Design review of a minibinder against a Methanobrevibacter HIRAN domain-containing protein

The starting design is a 73-residue minibinder that sits across strands and loops of a HIRAN domain-containing protein from Methanobrevibacter. All structures here, and all verdicts on whether binding rises, falls or holds, come from computation rather than measurement.

Target sequence, possibly one domain of the protein: MVDFSEMFITVNGTSFFHGVKPFQIGSILKLVKDPENLHDGEAIKVLMRYAGQVGFVANSPKTVAKGAMSAGRIYDKIMNPDYAKVRFIFKDSIIAQVLSHDELEQEKSDENSDVNKI

Starting design: NLLAGLKDKPITKAIVEFLQKLAKKGIVPKKEVDKMIKKVIRAARKKESVRIDLPDSVDEKVIRRYFFKGYEQ

Computed backbone of the complex, before any changes:
């Protein structure tokens, strides 16, 4: 049994894409490992339906929220692709939970969930 | 005590500590902080999502200073 209750991430780099406007509470994020990234071998892209890439999983102390895990900490703990749901928003700060196996299955059972459409 | 019940929930604990800091620093009234904390804990227990509507007195610099790892010195 894998405990996903502690696998929270921070979304970074949103200003280079679409800013923070695409993110709403409950938004489904697709996490795609980017091993060809020349600047960060632990890079994980964050994508949303319709918008494409909306950021990266934060991987620096100044961009990772307290209690969240950096991209480097989760890299070998997630699938490729994997999925997260936005759980907390503090103005421009976006905190998402990597979905547990059971949560992901529940999302897939909802035909209207973006997990089926990203 | 409140924080002791959150040791298995690092993000929830971090959010509660951030909110408590806002009250301690006088940035947000304690009554408003207590309402926010109740919402966060309820959402965490129910595995629900929540938006924390912070007043304008809590700008991005305050959030960066008190909620992000690189600033907790």
């Amino acid at each position: 049994m894998v405990d996903f209750s502690e696998m929270f991430i921070t979304v970074n780099g949103t200003s280079f894409f679409h800013g923070v406007k695409p993110f709403q509470i409950g938004s489904i994020l697709k996490l795609v490992k980017d091993p060809e990234n020349l600047h960060d071998g632990e890079a994980i892209k964050v994508l949303m339906r319709y918008a494409g890439q909306v950021g990266f999983v934060a991987n620096s102390p100044k961009t990772v929220a307290k209690g969240a895990m950096s991209a480097g900490r989760i890299y070998d703990k997630i699938m490729n692709p994997d999925y997260a749901k936005v759980r907390f928003i503090f103005k421009d700060s976006i905190i998402a939970q990597v979905l547990s196996h059971d949560e992901l299955e529940q999302e897939k059972s909802d035909e209207n969930s973006d997990v089926n459409k990203i | 005590n409140l924080l002791a019940g959150l040791k298995d929930k690092p993000i929830t604990k971090a959010i509660v500590e951030f909110l408590q800091k806002l009250a301690k620093k006088g940035i947000v009234p304690k009554k408003e902080v207590d309402k926010m904390i109740k919402k966060v804990i309820r959402a965490a227990r129910k595995k629900e999502s929540v938006r924390i509507d912070l007043p304008d007195s809590v700008d991005e610099k305050v959030i960066r200073r008190y909620f992000f790892k690189g600033y907790e010195q």

From the binder's second helix, I11 and I15 reach a hydrophobic patch made of target F8, F88, F90 and I95. The binder loop from S49 to L54 follows a target strand, making backbone hydrogen bonds to R87 and I89. The end of the fourth helix and the tail after it lie along the target loop from P61 to A68.

The first candidate carries F68->Y in the binder's tail, where the phenylalanine rests against target T63, V64 and A65. The mutation is expected to enhance affinity. Tyrosine keeps those contacts, reaches target T10 and K62, and hydrogen bonds to S93, so its hydroxyl probably adds a polar anchor without unseating the ring. This candidate becomes the running best.

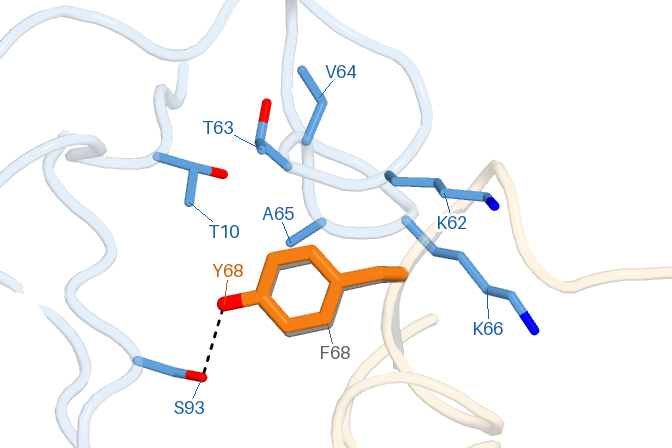
F68->Y among target T10, K62, T63, V64, A65 and S93, with the old side chain gray, the new one orange and target residues blue. Dashes in these pictures mark polar contacts in a single prediction; some don't hold up in repeat predictions, and the text doesn't count them.

In the fourth helix, E60->Q replaces a glutamate lying near the similarly charged target D92. Predicted affinity is about the same, and E60 stays. Glutamine touches D92 and hydrogen bonds to its backbone and to target S93, but trading charge repulsion for these bonds apparently brings little net benefit.

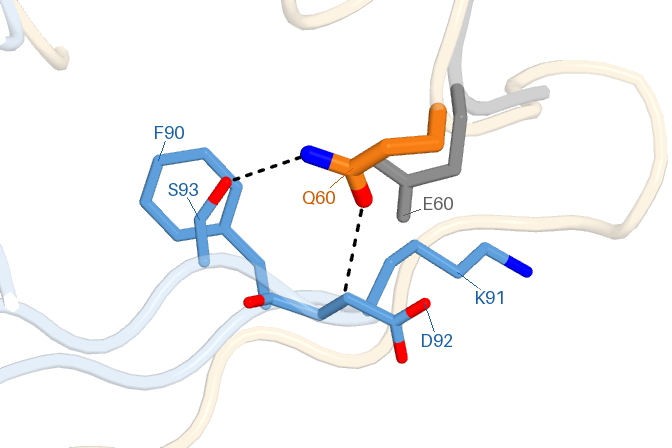
E60->Q beside target K91, D92 and S93.

I11->V shortens a second-helix residue that contacts target F8, G67, F88 and I95. It is predicted to be tolerated, without displacing the running best. Valine gives up target I95 and picks up A68, suggesting that this patch accommodates either branched hydrophobic side chain.

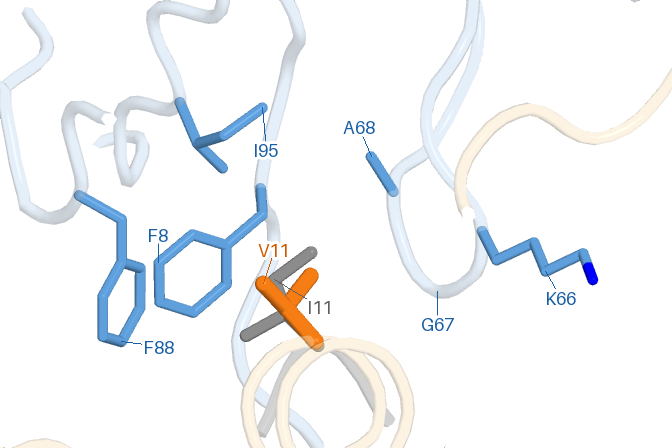
I11->V with target F8, G67, A68, F88 and I95.

Binder F67, at the end of the fourth helix, leans on target A65, F90 and I95 and shares a backbone hydrogen bond with K66. With F67->L, the calculation shows no clear preference, so F67 remains. Leucine retains the backbone bond but loses the ring's contacts, which implies that an aromatic ring is dispensable here.

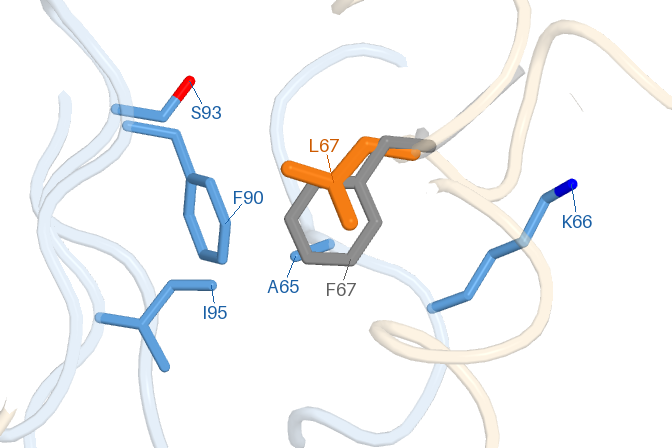
F67->L near target A65, K66, F90 and I95.

E72->Q neutralizes a tail residue that only grazes target K66. Affinity is expected to hold steady, and the mutation is not carried forward. Glutamine finds no lasting partner on the target, consistent with a peripheral position that contributes little in this design.

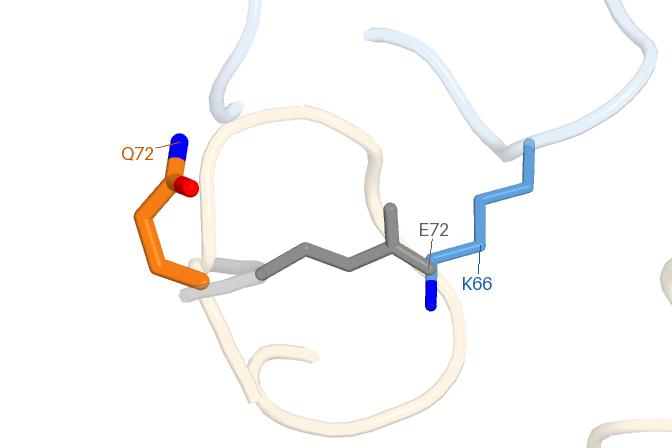
E72->Q next to target K66.

A14->V/K47->F alters a second-helix alanine touching target K66 and a loop lysine touching target F4. The pair is predicted to destabilize the complex severely and is dropped. Both new residues keep those partners, while binder P10 loses target G67 and binder I63 loses F90. Valine may crowd the helix against the target, or losing the lysine's charge may matter, but neither mutation is tested alone.

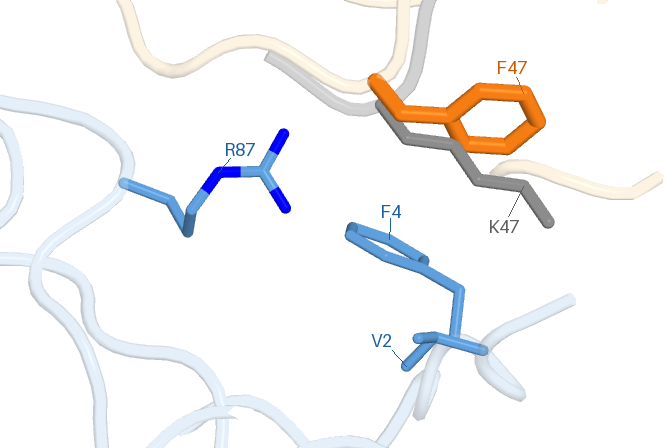
K47->F with target V2, F4 and R87.

Y68->W enlarges the tail tyrosine, which contacts target T10 and K62 through A65 and hydrogen bonds to S93. The calculation strongly disfavors it, leaving Y68 in place. Tryptophan holds on to only target T63 and A65, and the S93 bond disappears. The larger ring system probably cannot settle where tyrosine does.

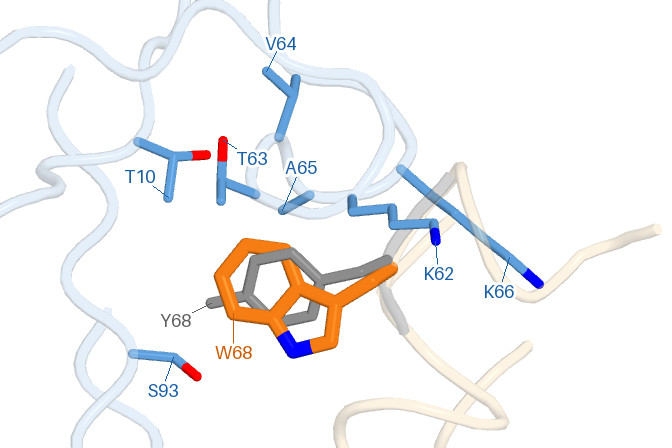
Y68->W among target T10, K62, T63, V64, A65 and S93.

The next candidate is T12->Q/I52->V. Binder T12, in the second helix, just brushes target F88, while loop residue I52 lies against target F90 and pairs its backbone with I89. Together the mutations are expected to reduce affinity, and neither is kept. Q12 makes fuller contact with F88 and V52 still touches F90, but the backbone bond from position 52 is gone. Looser strand pairing is a plausible cause, though the two effects cannot be separated.

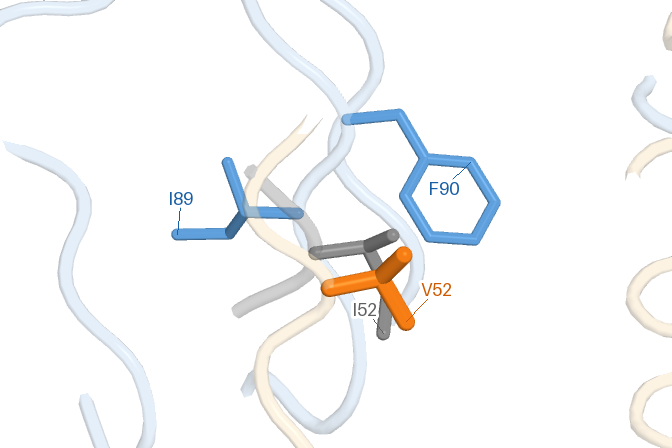
I52->V against target I89 and F90.

Binder loop residue D56 forms a salt bridge with target K91, and D56->N removes its charge. The predicted effect is neutral, so the running best stands. Asparagine scarcely reaches K91, suggesting that the bridge is worth little, as is common for ion pairs competing with water.

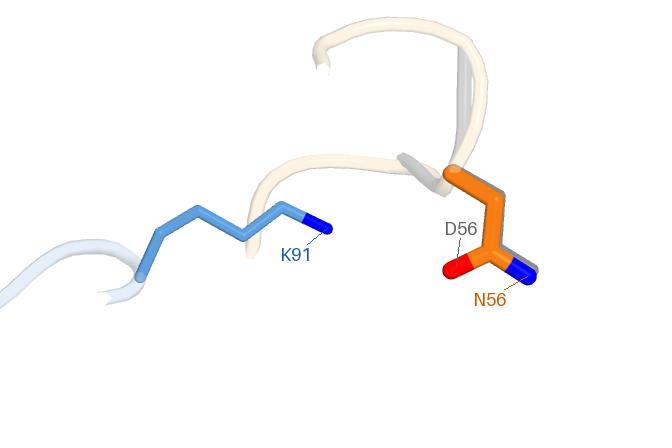
D56->N beside target K91.

I52->S puts a small polar residue in place of the loop isoleucine that touches target F90 and bonds to the I89 backbone. This is predicted to be damaging, and I52 is retained. Serine still meets F90 but, like valine, loses the backbone bond, and binder F18 also parts from F90. The full isoleucine side chain may help hold this loop against the strand.

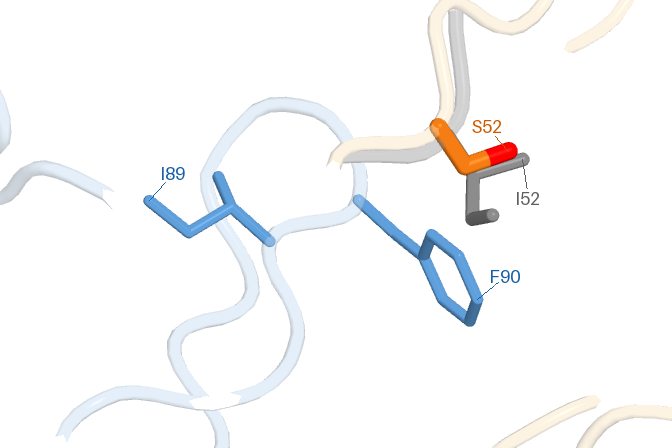
I52->S against target I89 and F90.

Earlier in that loop, S49->R replaces a serine that nestles against target I25 and R87 and hydrogen bonds to R87 and the V86 backbone. Affinity is expected to fall sharply, so the candidate is set aside. Arginine still touches I25 and R87 but makes neither bond. It likely suffers both from lacking the short hydroxyl and from bringing positive charge next to R87.

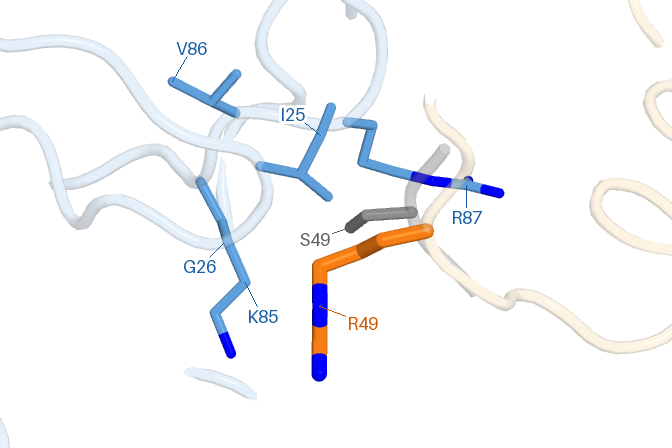
S49->R with target I25, V86 and R87.

F67->Q introduces an amide where the binder's phenylalanine meets target A65, F90 and I95. The mutation is predicted to destabilize the complex greatly and is discarded. Of this residue's contacts, only the backbone bond to target K66 survives. That is equally true of the tolerated leucine, so these contacts do not explain the difference. The likelier cause is the cost of placing a polar group against a hydrophobic surface.

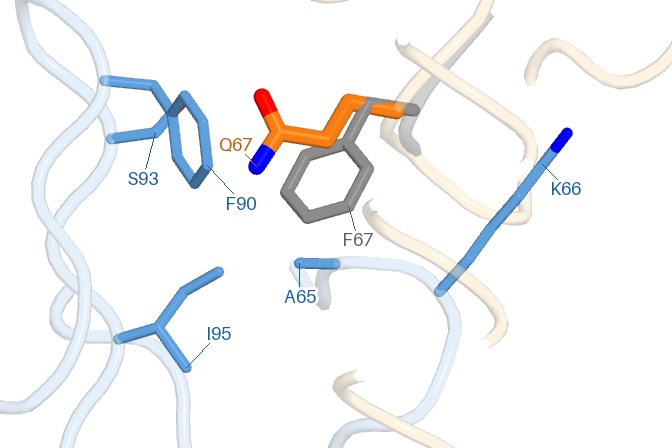
F67->Q near target A65, K66, F90 and I95.

Y68->I removes the tail ring that spans target T10 and K62 through A65, along with the hydrogen bond to S93. It is disfavored by the calculation, though less than tryptophan, and tyrosine stays. Isoleucine maintains contact from K62 to A65 but reaches neither T10 nor S93. Hydrophobic contact with the loop alone seems unable to match what tyrosine offers.

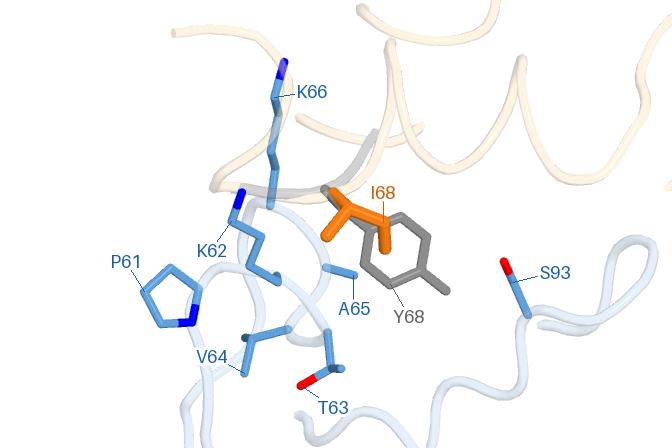
Y68->I among target K62, T63, V64, A65 and S93.

In the fourth helix, I63->V trims a side chain lying against target F90 and K91. The complex is predicted to be about as stable as before, and I63 is kept. Valine touches the same residues, so the extra carbon of isoleucine appears to matter little.

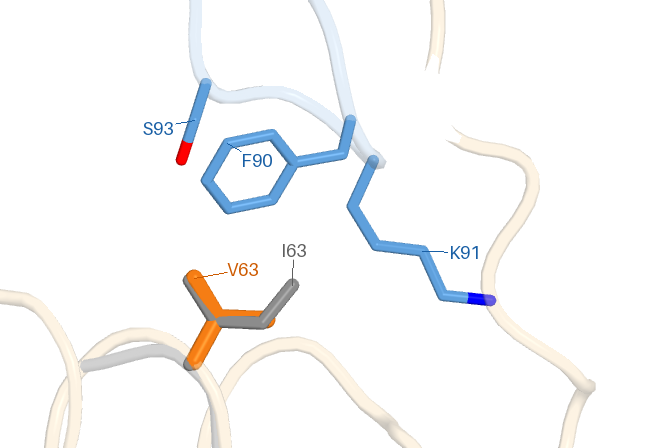
I63->V with target F90, K91 and S93.

V50->Y enlarges a binder loop residue that contacts target F88 and makes backbone hydrogen bonds with R87 and I89. The calculation favors it, making this the running best, with Y50 and Y68. Tyrosine keeps the F88 contact and the R87 bond but loses the I89 bond, while binder K9 gains contact with target E6. A broader aromatic surface against F88 could be responsible, although the contacts alone do not clearly explain the gain.

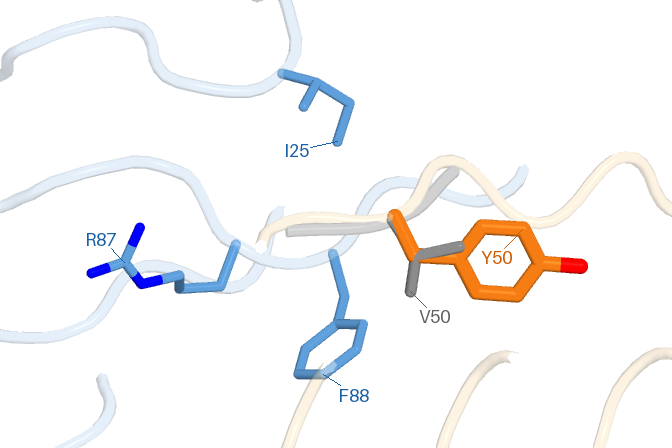
V50->Y beside target I25, R87 and F88.

E60->L/F67->M changes two fourth-helix residues: the glutamate near target D92 and the phenylalanine on target A65, F90 and I95. The combination is predicted to be advantageous and is adopted. L60 rests against D92 with no charge repulsion. M67 touches target K66 and F90 and keeps its backbone bond to K66, although binder K69 loses target V64 and binder Y68 loses T10. Nonpolar contact at position 60 or a flexible fit at 67 may help, but neither can be credited alone, and the neutral E60->Q result suggests that removing the charge is not enough.

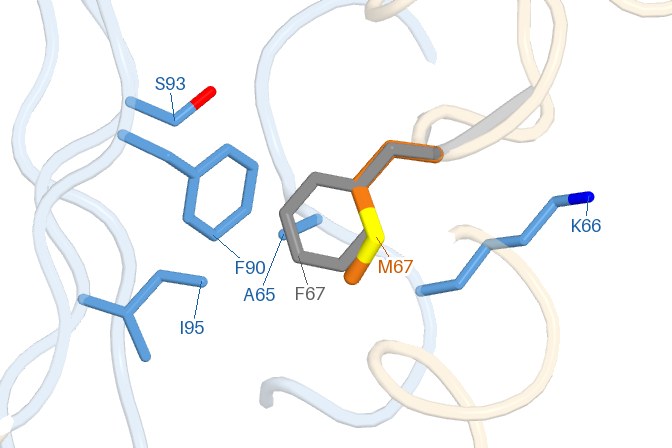
F67->M near target A65, K66, F90 and I95.

The overall best design is therefore V50->Y/E60->L/F67->M/F68->Y. It is expected to have much higher affinity than the start, and its interface is predicted with confidence.

Final design: NLLAGLKDKPITKAIVEFLQKLAKKGIVPKKEVDKMIKKVIRAARKKESYRIDLPDSVDLKVIRRYMYKGYEQ

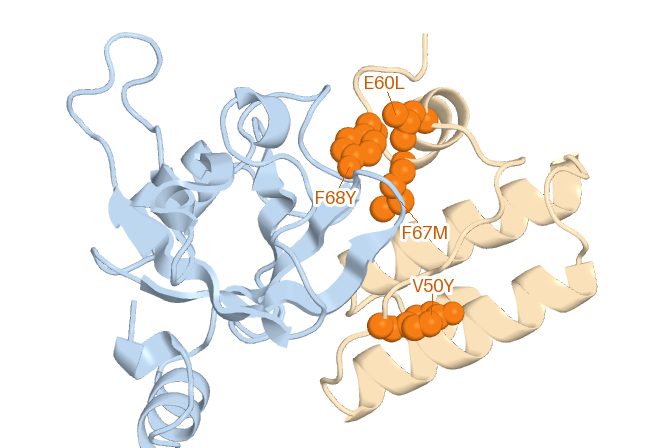
The whole final complex, with the target pale blue, the binder pale orange and the side chains that differ from the start as orange spheres.

The predictions favor a binder that pairs its backbone with target R87 and I89, covers the hydrophobic patch around F88 and F90, and follows the loop from P61 to G67. Along the strand, they favor a small hydrogen-bonding serine at binder position 49, tyrosine at 50 and isoleucine at 52. Position 67 needs a hydrophobic side chain, though not necessarily a ring, and methionine there does well together with leucine at 60. At 68, tyrosine is the best residue tried, lying on the target loop while bonding to S93.

Binder positions 11 and 63 accept valine, and the charges at 56, 60 and 72 can each be removed with little predicted effect. The mutations to avoid, by these calculations, are arginine at 49, serine at 52, glutamine at 67, and tryptophan or isoleucine at 68, along with the pairs A14->V/K47->F and T12->Q/I52->V.